# A nanobody against a RelE/ParE family toxin

The surface covered by this nanobody was mostly helical, with a strand running alongside, and it mixed hydrophobic side chains with polar and charged ones. It belonged to a RelE/ParE family toxin from a bacterial type II toxin-antitoxin system.

Target sequence: MVGPGYEVEFRPEAQRDLAAQDKRVAQLVIDRIRWLAEHFDEIRPEPLRGRAWRGVFKLRAGAYRVLYTVSRERRIVSVHRVGHRKDIYRAG

Starting nanobody: QVQLQESGGGLVQAGGSLRLSCAASGSTLSDYSVGWYRQAPGKQRELVAVIIYNLKLYADSVKGRFTISRDNAKNTVYLQMDSLRPEDTAVYYCNANEYGSPDLDYWGQGTQVTVSS

This is the structural model for those sequences.
């Protein structure tokens, strides 16, 4: 049984990242984020490796990645960045 | 380049409703993400709501009371504000960022919303 989903918030940089994508990519990514938030209690988040990324998780959306954090207490998924897997781990 | 004109502000009693309009000219607003921001005296401008493609986002303080919508035929984005509170008093601004070039943003001049108790 699917429980109540998580709320999604987008940090300003993630909003800019989404607006930079063409429509098809943006829709794919948005749909994956909504799925993640709706089913968060049922999945095992994939953490990023490395000390600089502690507490940050990734979600795959085709060739694209979504970097996020989560507050289980507030039931919020906070999206930090969206981008192509080749680009997203570089400091912007 | 797009020009934005907000309208629909005014004085309203607490618990009342207003609908703000952001009408665009010079470009097709469907090519932009569009947001509503507000600034109360002595405060920083804050995001109220934004529409990015099919995604609608709201500040926590307005969830359940405000609704953003887009009418592409009228080249206009709306903010429906229900159950207004005195703390919603602010100048409301429309902002548009062109998809694919998000560093290019455009702002309207703002419309005053005043909610009296």
């Amino acid at each position: 049984m699917v429980g109540p989903g998580y709320e999604v918030e987008f940090r300003p940089e993630a909003q800019r990242d989404l607006a930079a994508q063409d429509k098809r990519v943006a829709q794919l990514v948005i749909d994956r984020i909504r799925w993640l938030a709706e089913h968060f209690d049922e999945i095992r988040p994939e953490p990023l490796r490395g000390r600089a990324w502690r507490g940050v998780f990734k979600l795959r959306a085709g060739a694209y990645r979504v970097l996020y954090t989560v507050s289980r207490e507030r039931r919020i998924v906070s999206v930090h960045r969206v981008g192509h897997r080749k680009d997203i781990y570089r400091a912007g | 380049q797009v020009q934005l004109q907000e309208s629909g502000g005014g004085l309203v009693q607490a618990g009342g409703s207003l609908r703000l309009s952001c009408a665009a000219s010079g470009s097709t607003l469907s090519d932009y993400s569009v947001g509503w921001y507000r600034q109360a005296p002595g405060k920083q401008r804050e995001l109220v709501a934004v529409i990015i493609y099919n995604l609608k986002l709201y500040a926590d303080s307005v969830k359940g009371r405000f609704t953003i919508s887009r009418d592409n035929a009228k080249n206009t984005v709306y903010l429906q504000m229900d159950s207004l509170r005195p703390e919603d008093t602010a100048v409301y601004y429309c902002n548009a960022n062109e998809y694919g070039s998000p560093d290019l943003d455009y702002w309207g001049q703002g419309t005053q919303v005043t909610v009296s108790s």

All structures and binding outcomes here were computed, not measured in the laboratory. Residues are numbered sequentially along each chain, without an antibody numbering scheme.

At the start, the nanobody's CDR2 loop lay against the toxin's Phe10, Gln15, Ala26 and Ile30, while CDR3 reached the toxin's Arg16, Ala19 and Ala20. Each variant was made from the best design so far, called the reference, and compared with it.

## Leu57 to Ile

Leu57, in CDR2, rested against the toxin's Phe10 and Gln15. Changing it to Ile improved predicted binding, and the variant became the reference. Ile57 kept the same partners, while the nanobody's Ile52 gained contact with the toxin's Ala19. Branching closer to the backbone may have let the loop settle more snugly.

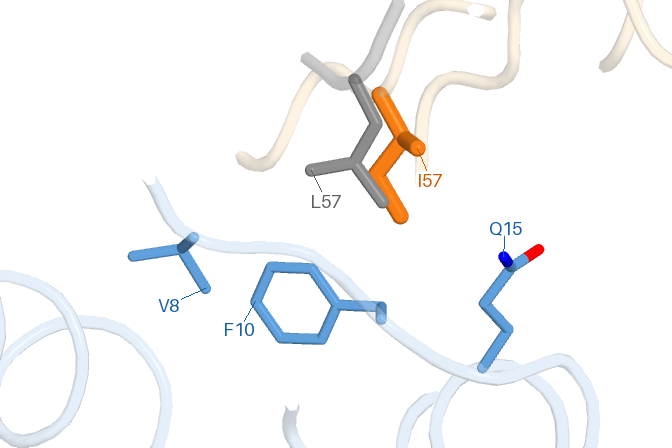
Leu57 to Ile beside the toxin's Val8, Phe10 and Gln15, with the old side chain gray, the new one orange and target residues blue. Only one of the repeated predictions is pictured each time, with dashes for its possible hydrogen bonds; the text goes by what most predictions agree on, which may be fewer bonds.

## Tyr58 to Ile

The neighboring Tyr58 had no lasting contact with the toxin. Ile here made the nanobody a much poorer binder in the model, and the change was dropped. No reliable complex emerged. The contacts did not explain the loss, though the ring may have supported this arrangement of CDR2.

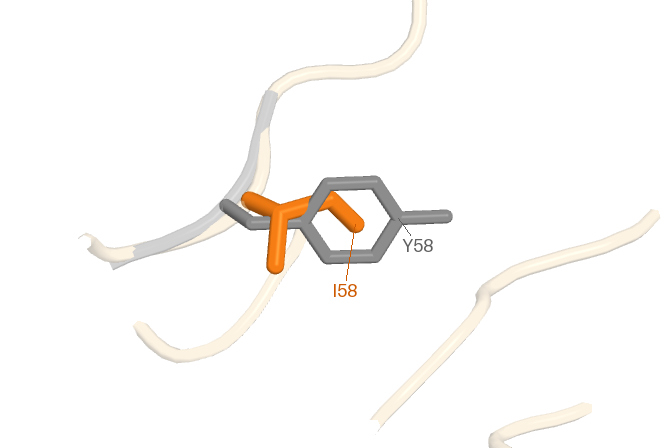
Tyr58 to Ile, laid onto the earlier pose, with no target residue close enough to draw.

## Ser33 to Thr

Ser33, in CDR1, only grazed the toxin's Ala19. Its change to Thr was a large predicted loss and was not kept. The variant could not be placed with confidence. Thr retains the hydroxyl but adds a methyl group, so space here may have been tight.

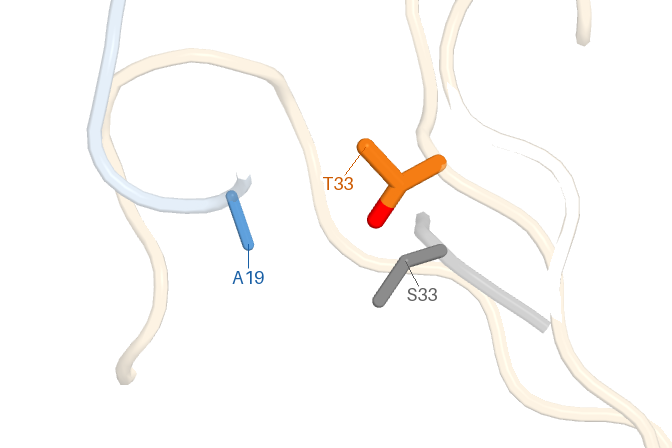
Ser33 to Thr beside the toxin's Ala19.

## Tyr53 to Lys

Tyr53, in CDR2, lay against the toxin's Lys23 and Ala26 and hydrogen-bonded to the backbone of its Gln21. The change to Lys sharply worsened predicted binding, so Tyr stayed. The binding geometry became uncertain. Lys probably made a poor substitute for the flat ring, and would have brought a positive charge near the toxin's Lys23.

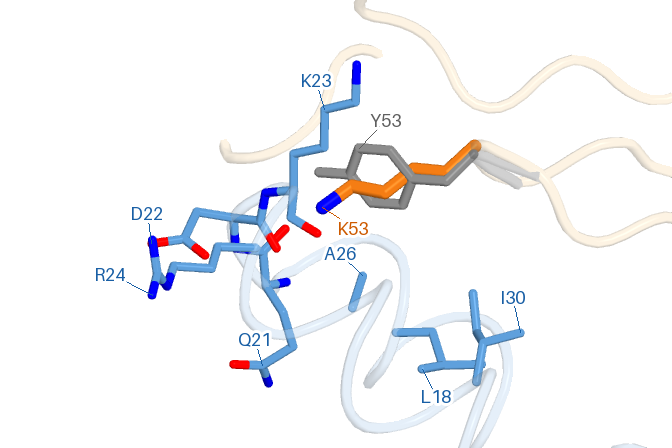
Tyr53 to Lys, laid onto the earlier pose, near target residues including Gln21, Lys23, Ala26 and Ile30.

## Val50 to Leu

Val50, in CDR2, made only glancing contact with the toxin's Gln15. With Leu in its place, the nanobody was expected to bind far worse, and the reference stood. No convincing pose was found. The longer side chain may have crowded the interface or the nanobody's own surface.

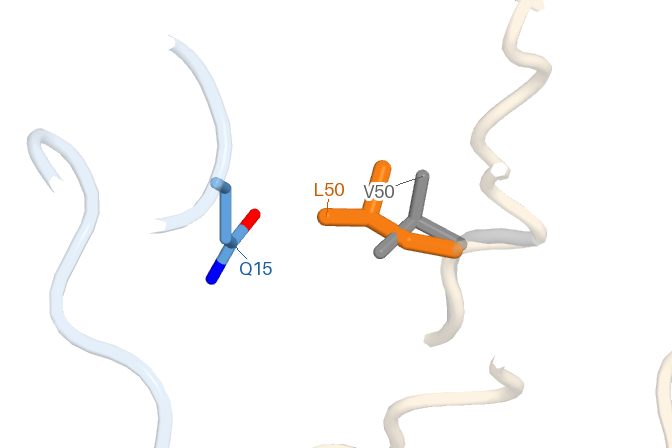
Val50 to Leu, laid onto the earlier pose, beside the toxin's Gln15.

## Ile57 to Gly and Tyr58 to Ile

Ile57 sat against the toxin's Phe10 and Gln15, whereas Tyr58 had no steady partner. Changing them to Gly and Ile, respectively, was a large predicted gain, and both changes entered the reference.

The pose shifted. Gly57 just brushed the toxin's Val8 and Phe10, while Ile58 packed against its Glu7 and formed a main-chain hydrogen bond with its Val8. The nanobody's Ser33 and Tyr37 gained hydrogen bonds to the toxin's Gln15, and Tyr37 also met its Pro12. In exchange, the nanobody's Ile52 left the toxin's Gln15 and Ala19, and Tyr53 lost its bond to the toxin's Gln21.

Removing the side chain at 57 probably let CDR2 approach the toxin's strand closely enough to pair backbones. Ile58 had fared badly next to Ile57, so its effect depended on its neighbor. Gly57 was never tested with Tyr58.

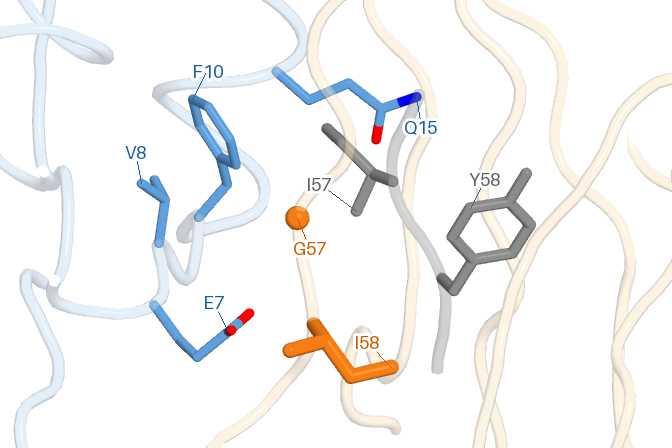
Ile57 to Gly and Tyr58 to Ile beside the toxin's Glu7, Val8, Phe10 and Gln15.

## Ser33 to Tyr and Tyr53 to Trp

Ser33 now hydrogen-bonded to the toxin's Gln15, and Tyr53 covered its Lys23, Ala26 and Ile30. Enlarging them to Tyr and Trp, respectively, greatly weakened predicted binding, and neither change was kept. The complex could not be modelled reliably. Crowding was plausible, but the pair did not reveal which change was responsible.

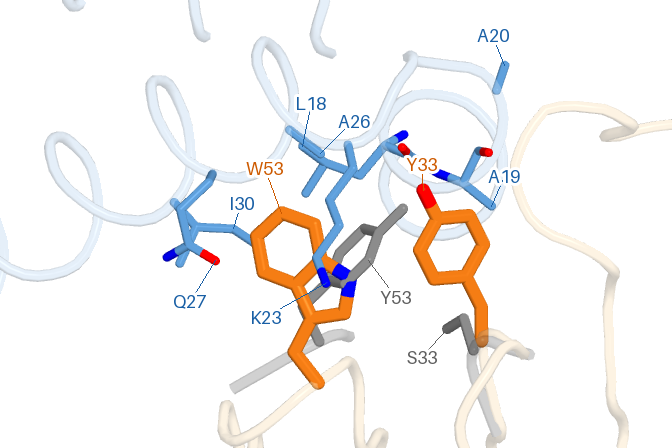
Ser33 to Tyr and Tyr53 to Trp, laid onto the earlier pose, near target residues including Leu18, Ala19, Lys23, Ala26 and Ile30.

## Thr28 to Asn

Thr28, in CDR1, had no persistent contact with the toxin. With Asn there, the nanobody was predicted to bind about as before, and the reference was unchanged. Asn28 found no partner either, as might be expected of a polar exchange outside the interface.

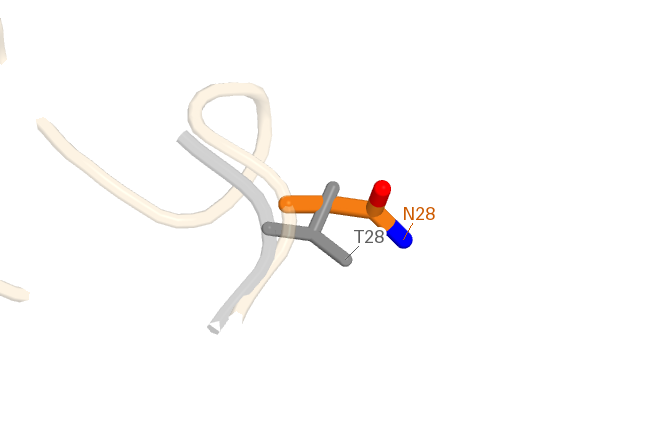
Thr28 to Asn, with no target residue close enough to draw.

## Tyr53 to Ser and Tyr99 to Pro

Tyr53 covered the toxin's Lys23, Ala26 and Ile30, and Tyr99, in CDR3, leaned on its Ala19. Changing them to Ser and Pro, respectively, was a heavy loss for computed binding, and both were discarded. No dependable pose remained. Each change removed an aromatic surface, and Pro may also have distorted CDR3, but their effects could not be separated.

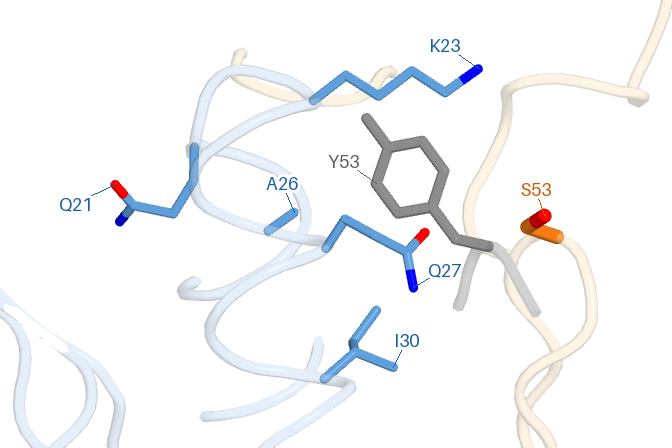
Tyr53 to Ser, laid onto the earlier pose, near target residues including Lys23, Ala26 and Ile30.

## Ser33 to Tyr

Here Ser33, with its hydrogen bond to the toxin's Gln15, was changed to Tyr alone. Predicted binding fell steeply, and Ser was retained.

Tyr33 packed against the toxin's Leu18 and Ala19 and hydrogen-bonded to the Leu18 backbone. CDR2 picked up contacts too, but the nanobody's Tyr37 and Leu47 lost the toxin's Pro12, and Val50 lost its Gln15. The ring probably wedged that part of the interface apart. Together with the Thr result, this suggested that position 33 needed to stay small.

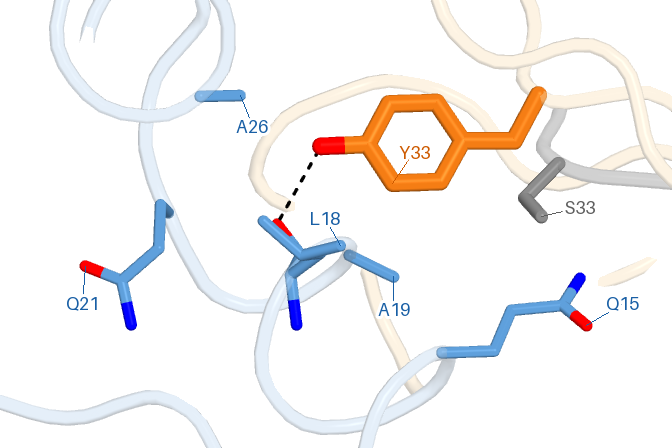
Ser33 to Tyr near target residues including Gln15, Leu18 and Ala19.

## Asn95 to Asp and Tyr99 to Asn

In CDR3, Asn95 hydrogen-bonded to the toxin's Gln15, and Tyr99 rested on its Ala19. With Asp at 95 and Asn at 99, the nanobody bound far worse in the model, and the pair was set aside. Its placement became uncertain. Asp lacks the amide's hydrogen-bond donor, and Asn offers less packing surface than Tyr, so either could have contributed.

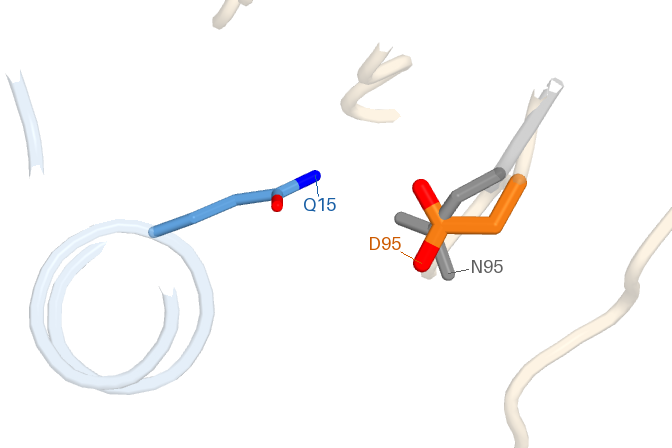
Asn95 to Asp, laid onto the earlier pose, beside the toxin's Gln15.

## Gly57 to Phe

Gly57 lay in faint contact with the toxin's Val8 and Phe10. Changing it to Phe was a major predicted loss, so Gly stayed. The nanobody adopted a different pose, with Phe57 against the toxin's Gln15, Leu18, Ala19 and Ile30. The ring apparently could not fit beside the strand, and its new packing did not compensate.

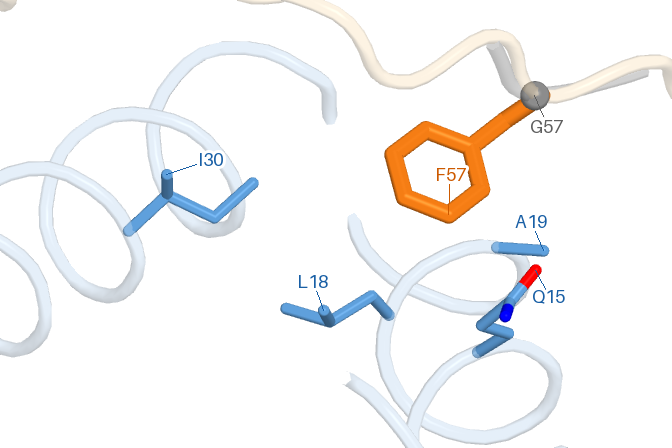
Gly57 to Phe, with the old binder laid onto the new pose, near the toxin's Gln15, Leu18, Ala19 and Ile30.

## Pro102 to Gly

Pro102, in CDR3, packed against the toxin's Ala20. The change to Gly improved computed binding, and this variant became the reference. Gly102 had no steady partner, but the nanobody's Asn97 gained contact with the toxin's Ala19. Freeing the backbone from the proline ring may have let the loop sit better against the helix.

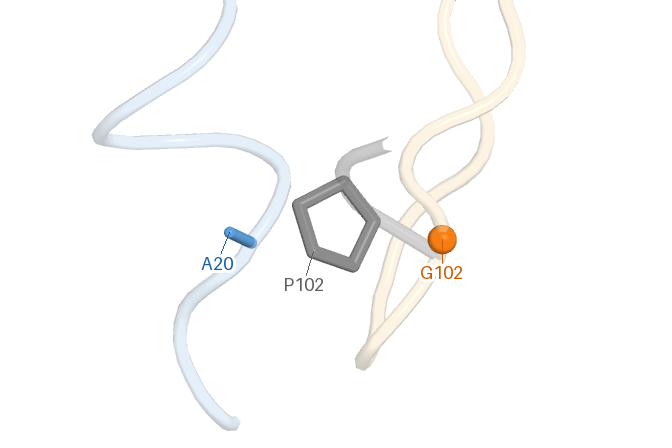
Pro102 to Gly beside the toxin's Ala20.

## Leu55 to Asp and Asp105 to Asn

Leu55, in CDR2, nestled among the toxin's Phe10, Ile30 and Ile33, while Asp105, in CDR3, formed a salt bridge with its Arg16. With Asp at 55 and Asn at 105, the nanobody was expected to bind much less well, and neither change was kept.

Asp55 formed a salt bridge with the toxin's Arg34 but kept only Ile30 of its hydrophobic partners, and Asn105 lost Arg16. The nanobody's Asn54 also lost hydrogen bonds to the toxin's Gln27 and Arg34. The new ion pair apparently could not offset these losses, although neither change was tested alone.

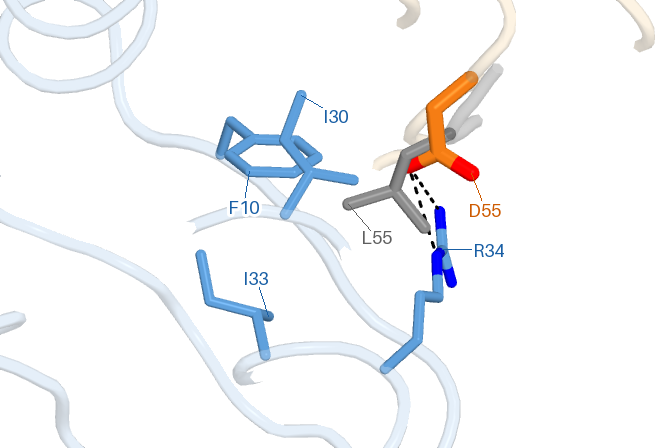
Leu55 to Asp among the toxin's Phe10, Ile30, Ile33 and Arg34.

## Leu55 to Gly and Asn95 to Tyr

Leu55 occupied that same hydrophobic patch, and Asn95 hydrogen-bonded to the toxin's Gln15. Changing them to Gly and Tyr, respectively, was a severe loss for predicted binding, and the reference stood. No trustworthy complex resulted. Gly would have vacated the patch and Tyr might have crowded Gln15, and either could have accounted for the result.

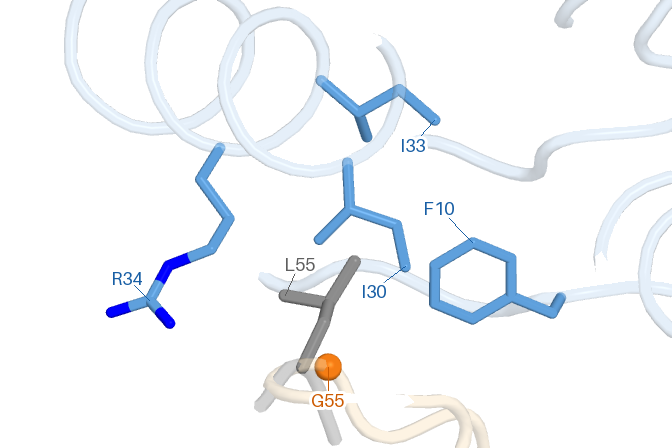
Leu55 to Gly near the toxin's Phe10, Ile30, Ile33 and Arg34.

## Gly57 to Ser

Gly57, still skimming the toxin's Val8 and Phe10, was changed to Ser. Modelled binding worsened greatly, and Gly was retained.

Ser57 hydrogen-bonded to the backbone of both residues and packed against Phe10. However, the nanobody's Asn54, Leu55 and Ile58 lost contact with the toxin's Gln27, Ile33 and Glu7, respectively. Even a small side chain seemed to unsettle CDR2 in this pose, whereas the starting pose had accommodated Leu and Ile.

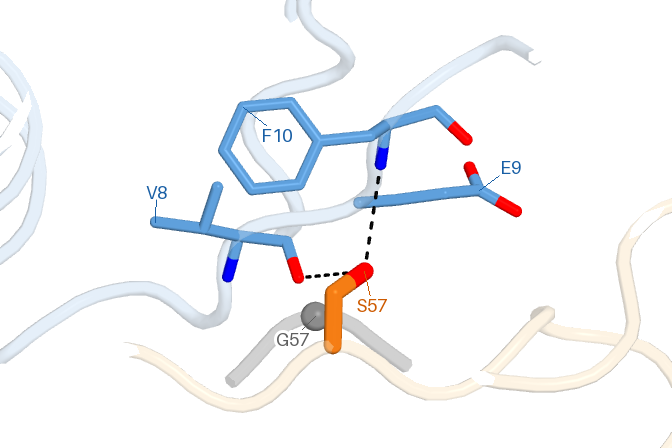
Gly57 to Ser beside the toxin's Val8, Glu9 and Phe10.

## Leu55 to Phe

Leu55, against the toxin's Phe10, Ile30 and Ile33, was changed to Phe. Predicted binding was about the same, so the reference kept Leu. Phe55 still met the toxin's Phe10 and Ile30, and exchanged its Ile33 for Val8 and Arg34. The patch seemed to accept either hydrophobic shape, with no reward for extra size.

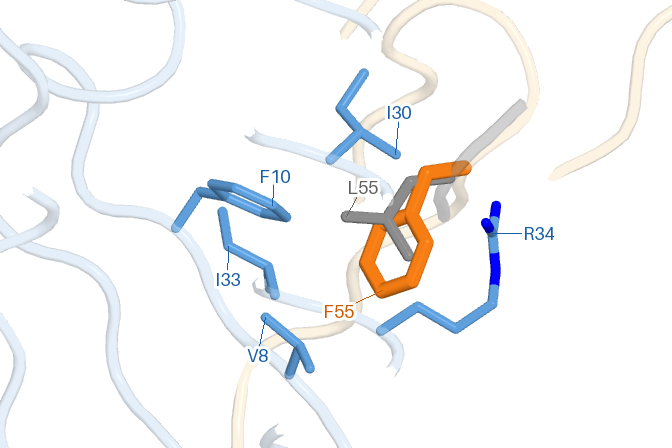
Leu55 to Phe among the toxin's Val8, Phe10, Ile30, Ile33 and Arg34.

## What the target wanted from a binder

The best design carried Leu57 to Gly, Tyr58 to Ile and Pro102 to Gly. It was predicted to bind far better than the starting nanobody, with a confidently modelled interface.

Final sequence: QVQLQESGGGLVQAGGSLRLSCAASGSTLSDYSVGWYRQAPGKQRELVAVIIYNLKGIADSVKGRFTISRDNAKNTVYLQMDSLRPEDTAVYYCNANEYGSGDLDYWGQGTQVTVSS

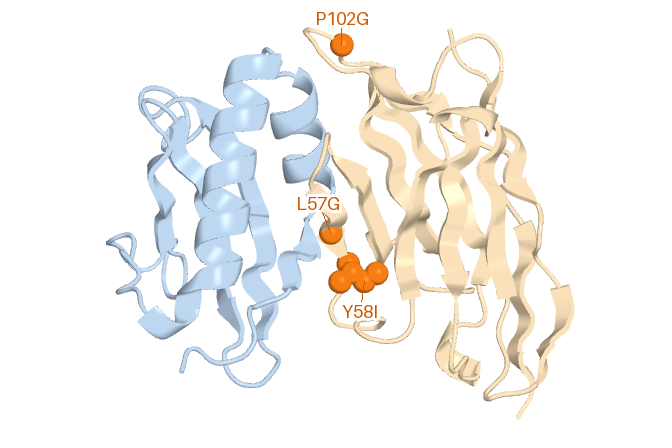
The whole final complex, with the target pale blue, the binder pale orange and side chains that differ from the start as orange spheres.

The predictions favored a nanobody whose CDR2 lay close against the toxin's strand, with Gly at 57 and Ile58 pairing its backbone with the toxin's Val8. They also favored hydrophobic cover for the toxin's Phe10 and Ile30, supplied by Ile52 and by Leu or Phe at 55, with Tyr53 over the neighboring helix surface.

Polar contacts completed the modelled interface. The nanobody's Ser33, Tyr37 and Asn95 hydrogen-bonded to the toxin's Gln15, and Asn54 to its Gln27 and Arg34. The nanobody's Asp60 and Asp105 paired with the toxin's Arg74 and Arg16, respectively. Of these nanobody positions, only 33 was tested alone. In CDR3, flexible Gly was preferred to Pro at 102.

The predictions argued against enlarging Ser33 or Val50, placing Lys at 53, or restoring a side chain at 57 once the backbones had paired. New contacts at a changed residue were of little use when they came at the expense of the surrounding fit.